The binder covered a patch of a predicted esterase from Eubacteriales where largely hydrophobic strands meet loops carrying both charged and nonpolar side chains. It was a 94-residue minibinder, and it reached this surface with strands, loops and a helix. Every structure and binding outcome described here was computed, and none was measured.

Target sequence: MIMEHEYRLEVRGYELDSFGHVNNAVYLNYLEAARWDLCSKLNLTDYNESNELFIVVIETNIKYIRELKLFDKVLIKTELTYEDDYLIFKHNIYNEVTKRKASVAKSKMVLVSKQRIIYEIPQFIKDKLDICAYG

Starting binder, the first lead: GPPEDEEIGGRRYLPLLRVRKRPSSDGGGEVYTVTLFLFRVPSAEDSAASAAQLRLTNKFESVFRDEEDVQELIEAFARSPDSYFAALDRIRAQ

Round 1 tried L16F/L17A/F77Q. Binder L16 lay against target V112, R116 and I118, while binder L17 and F77 both touched target I117. Predicted affinity fell. F16 reached target V56 and A17 kept its backbone hydrogen bonds, but neither A17 nor Q77 covered target I117, a loss of hydrophobic burial that may have outweighed the gain.

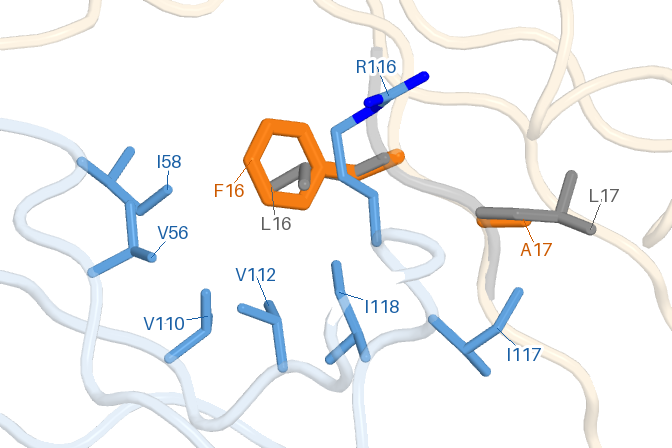
L16F/L17A near target V56, V112 and I117, with old side chains gray, new ones orange and target residues blue. Dashes in these pictures mark polar contacts in a single prediction; some don't hold up in repeat predictions, and the text doesn't count them.

In round 2, G1L/F37P changed a glycine that grazed target F54 and K114 and a ring resting on target I118. The variant ranked far worse and could not be placed reliably. Proline lacks a backbone NH and may have disrupted its strand, although that edit was not tested alone.

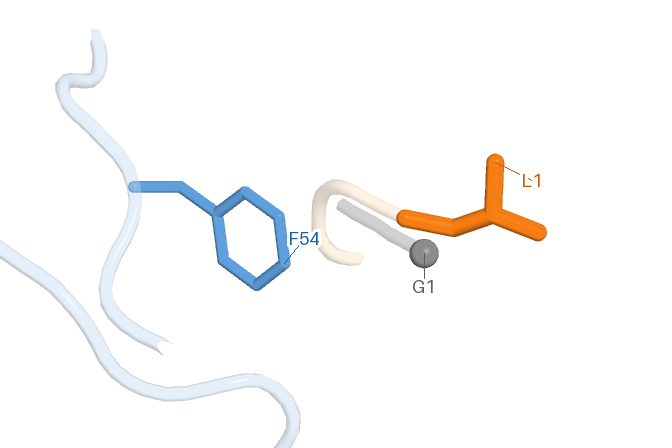
G1L beside target F54.

Round 3 made A49E/L54A. Binder A49 only brushed the target, whereas L54 met target I58 through both its side chain and a backbone hydrogen bond. The modelled interaction got weaker. E49 found no stable partner and A54 hardly reached target I58, suggesting that leucine had helped hold this loop down.

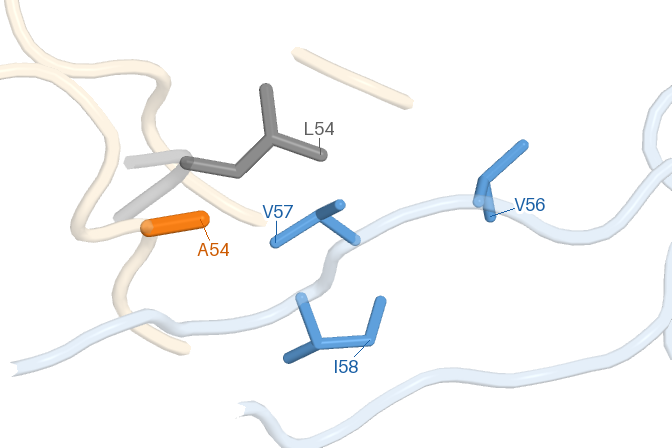
L54A with target V56, V57 and I58.

Round 4 introduced L14Y/I74V/F77Y at positions surrounding target R116 and I117. The set was predicted to weaken binding. Y14 added contact with target V56 and Y77 bonded to the backbone of target R116, while binder P2 left target F54. These mixed changes offered no clear explanation.

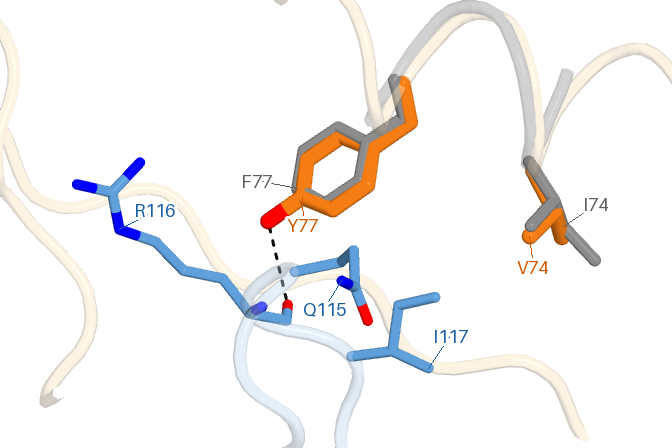
F77Y/I74V near target Q115, R116 and I117.

G1N/P2V/L14A followed in round 5. Binder G1 and P2 lay by target F54, and binder L14 leaned on target R116. Predicted affinity fell sharply. No dependable binding arrangement emerged; perhaps losing proline's rigidity and leucine's bulk loosened this end of the interface.

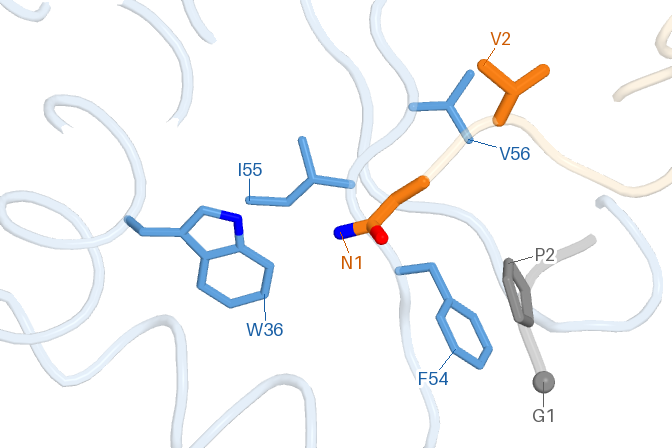
G1N/P2V, laid onto the earlier design's pose, near target F54 and V56.

Round 6 combined L14F/F37Y/Q53H, whose original residues touched target R116, I118 and E59, respectively. It ranked worse, leaving the starting design as the current lead. Y37 and H53 kept their partners, but F14 moved to target V56. Binder R20 gained contacts with target I118 and E120 while losing its salt bridge to target D84, possibly a poor exchange.

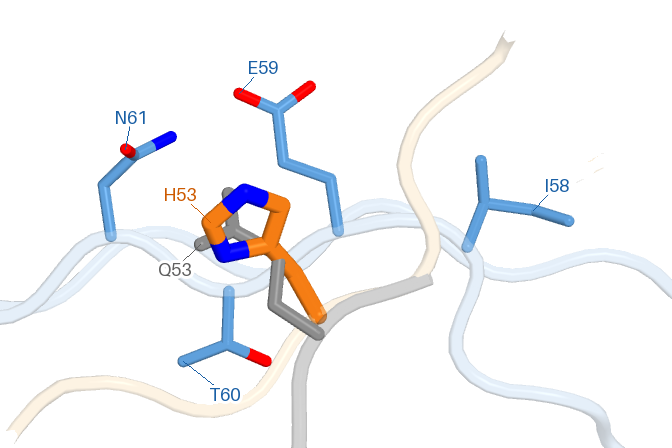
Q53H beside target I58, E59 and T60.

Round 7 tested R20K/F39Y/F77L. Binder R20 formed salt bridges with target D84 and D85, F39 rested on target I58, and F77 covered target R116 and I117. The edits were predicted to strengthen binding, and this became the current lead. K20 paired with both aspartates and also target E120, Y39 stayed on target I58, and L77 held target R116 as binder I74 took over target I117. Fuller pairing with the acidic patch may have offset lost contacts at binder L14 and L54, though no single edit could be credited.

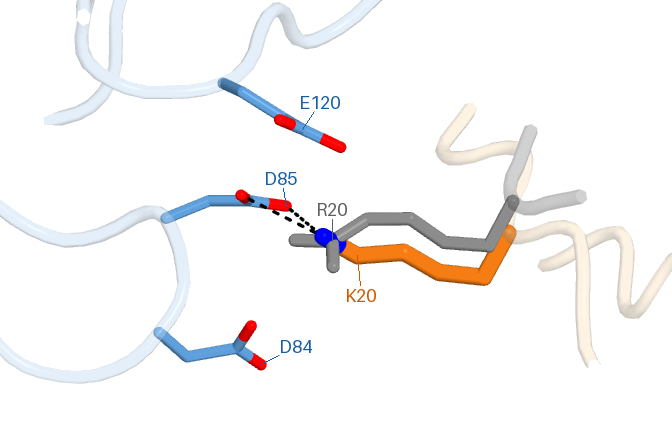
R20K among target D84, D85 and E120.

In round 8, E4Y/R18I replaced a glutamate whose backbone bonded to target R116 and an arginine that paired with target D84 and lay along I118. The pair was predicted to be severely damaging. The binder's placement became uncertain, plausibly in part because isoleucine offered the acidic loop no positive charge.

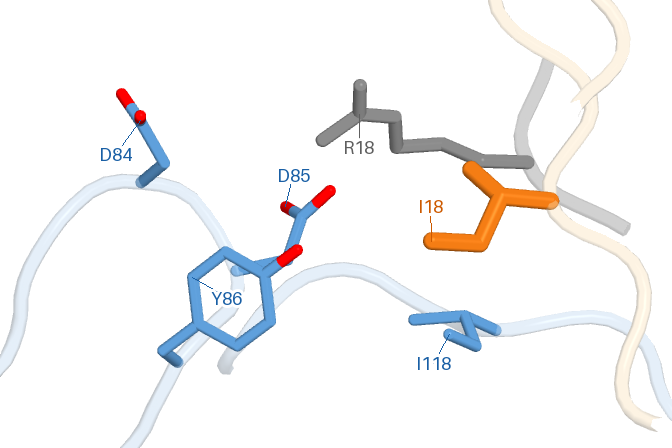
R18I near target D84, D85 and I118.

Round 9 brought L17I/A48V/Q53H. Binder L17 bonded to the backbone of target R116 and I118, A48 had no lasting contact, and Q53 bonded to the backbone of target T60. This variant ranked worse than the current lead. The replacements preserved those bonds and V48 stayed free, so the contacts did not explain the decline.

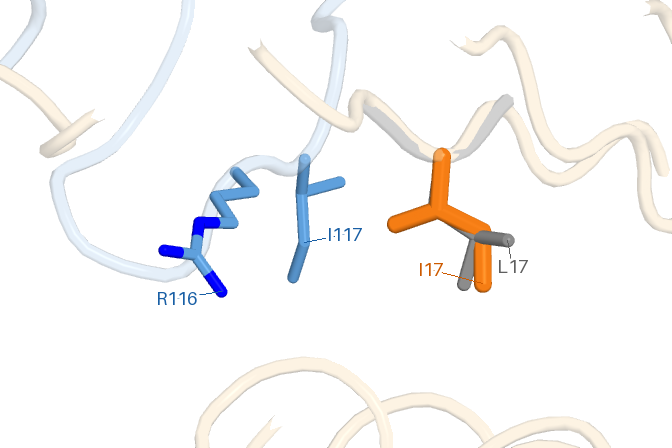
L17I beside target R116 and I117.

Round 10 made Q53S/S83P, changing the glutamine bonded to target T60 and a helix serine with no regular target partner. Predicted affinity rose, and both edits were carried forward. S53 kept the hydrogen bond and touched target E59, while P83 met target R116. Binder A52 settled on target L28 and binder L54 regained its backbone bond to target I58, although binder E6 lost its salt bridge to target R116. Either a better-seated loop or the proline's new packing could have been responsible.

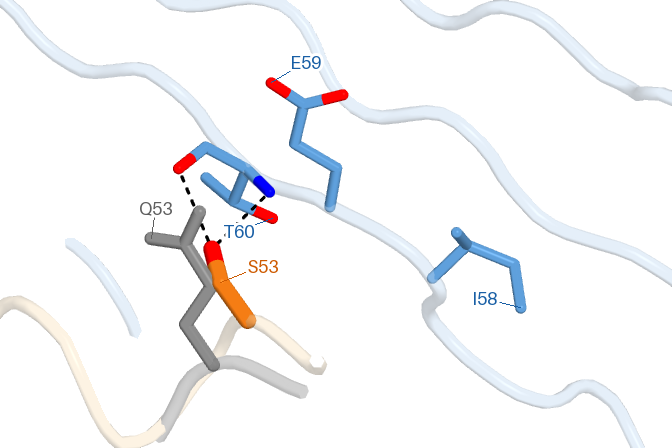
Q53S with target I58, E59 and T60.

Round 11 applied G1E/P2I to the terminal residues beside target F54. The modelled interaction weakened. E1 now lay against that ring, I2 shifted to target V56, and binder P3 lost target K114. A charged residue was probably a poorer neighbour for the aromatic surface than proline had been.

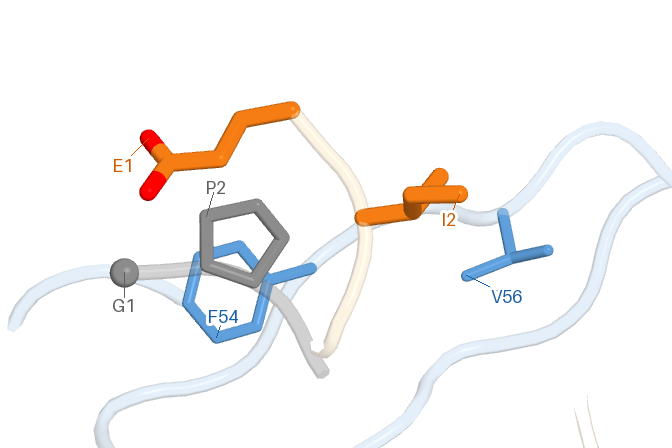
G1E/P2I near target F54 and V56.

In round 12, Y39R/P83R replaced residues resting on target I58 and R116, respectively. The design ranked far worse. The binder shifted, with R39 bonding to the backbone of target V57 and R83 finding no steady partner. Salt bridges formed elsewhere, but binder A52 and S53 lost contacts. Positive charge likely suited neither the target's hydrophobic I58 nor its positive R116.

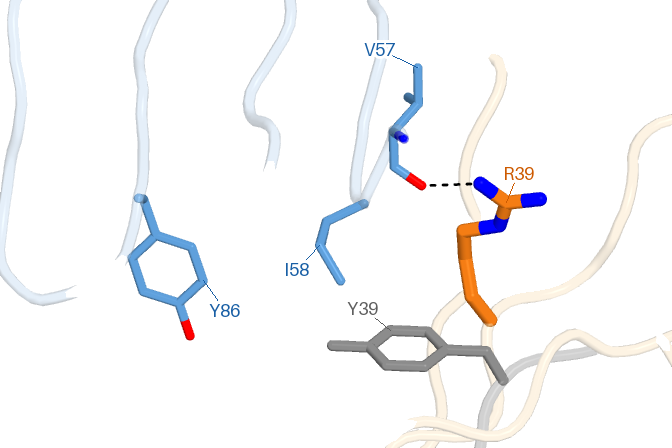
Y39R beside target V57, I58 and Y86.

Round 13 tried P2F/R18Y, altering the proline on target F54 and the arginine paired with target D84. Predicted affinity dropped steeply. F2 went to target V56, and binder P3 also left target F54. Y18 hydrogen-bonded to target D85 and still touched I118, but a neutral ring may have been an inadequate substitute for the salt bridge.

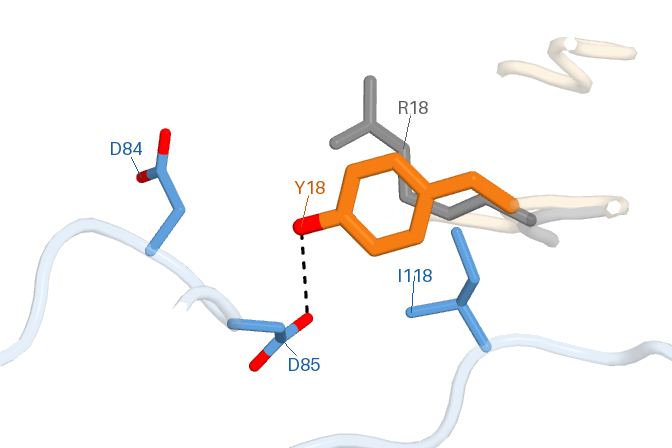
R18Y with target D84, D85 and I118.

P2M/A52S came in round 14, where the proline touched target F54 and the alanine nestled against target L28 and T60. The edits were predicted to be damaging. M2 kept its partner, but S52 only skimmed the target, suggesting that a hydroxyl fitted this spot less well than a plain methyl group.

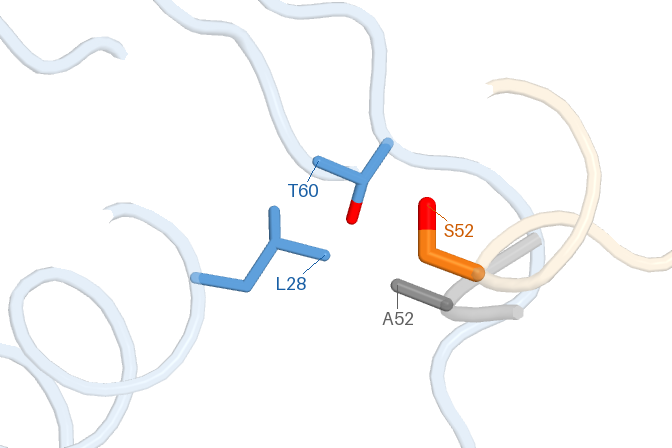
A52S near target L28 and T60.

Round 15 introduced G1A/L16I/I74M. Binder G1 made only glancing contact, L16 spanned target V112, R116 and I118, and I74 touched target I117. The modelled interaction became much weaker. A1 and M74 behaved like their predecessors, but I16 retained only target I118, and binder K20 lost target E120. Branching closer to the backbone probably left isoleucine unable to fill leucine's space.

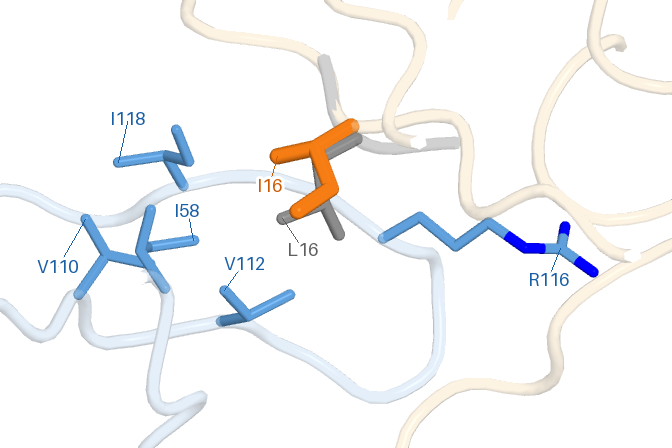
L16I among target V112, R116 and I118.

Round 16 tested P3K/Y39M/A49M. Binder P3 sat among target F54, V112, K114 and R116, Y39 lay on target I58, and A49 had no consistent partner. The combination was predicted to weaken binding greatly, and no trustworthy complex resulted. Lysine may have been repelled by the target's nearby positive charges, but the other edits could also have contributed.

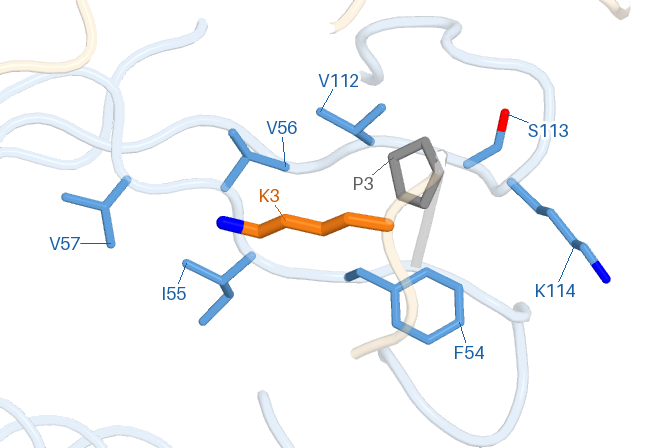
P3K, laid onto the earlier design's pose, near target F54, V112 and K114.

The best design overall came from round 10. It carried R20K/F39Y/Q53S/F77L/S83P and ranked far better than the start, with a confidently predicted interface.

Final binder: GPPEDEEIGGRRYLPLLRVKKRPSSDGGGEVYTVTLFLYRVPSAEDSAASAASLRLTNKFESVFRDEEDVQELIEALARSPDPYFAALDRIRAQ

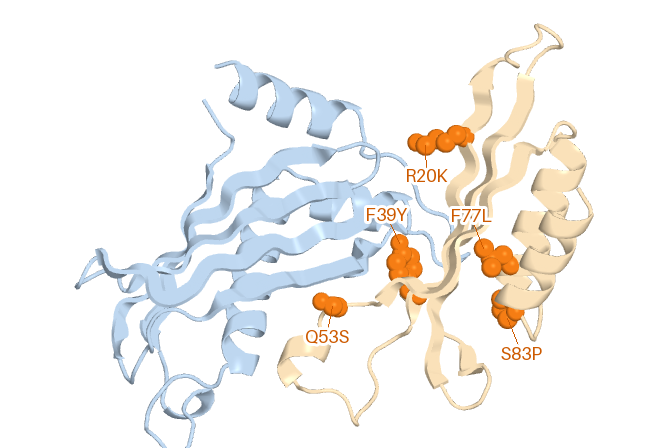
The whole final complex, with the target pale blue, the binder pale orange and side chains that differ from the start as orange spheres.

The predictions favored a binder strand paired through the backbone of L17 with target R116 and I118. Along that strand, they preferred leucine at 16 for hydrophobic packing, with arginine at 18 and lysine at 20 facing target D84, D85 and E120. Around it, they favored binder prolines at 2 and 3 against target F54, and aromatic rings at 37 and 39 against target I118 and I58. Small binder residues at 52 and 53, followed by leucine at 54, suited the target strand from I58 to T60, while binder I74, L77 and P83 supplied nonpolar cover for target I117 and R116.

Designs ranked lower when they put charge at binder positions 3, 39 or 83, removed it from 18, placed proline at 37, or trimmed the leucines at 17 or 54 to alanine. Because the edits always came in groups, each of these preferences remains an inference.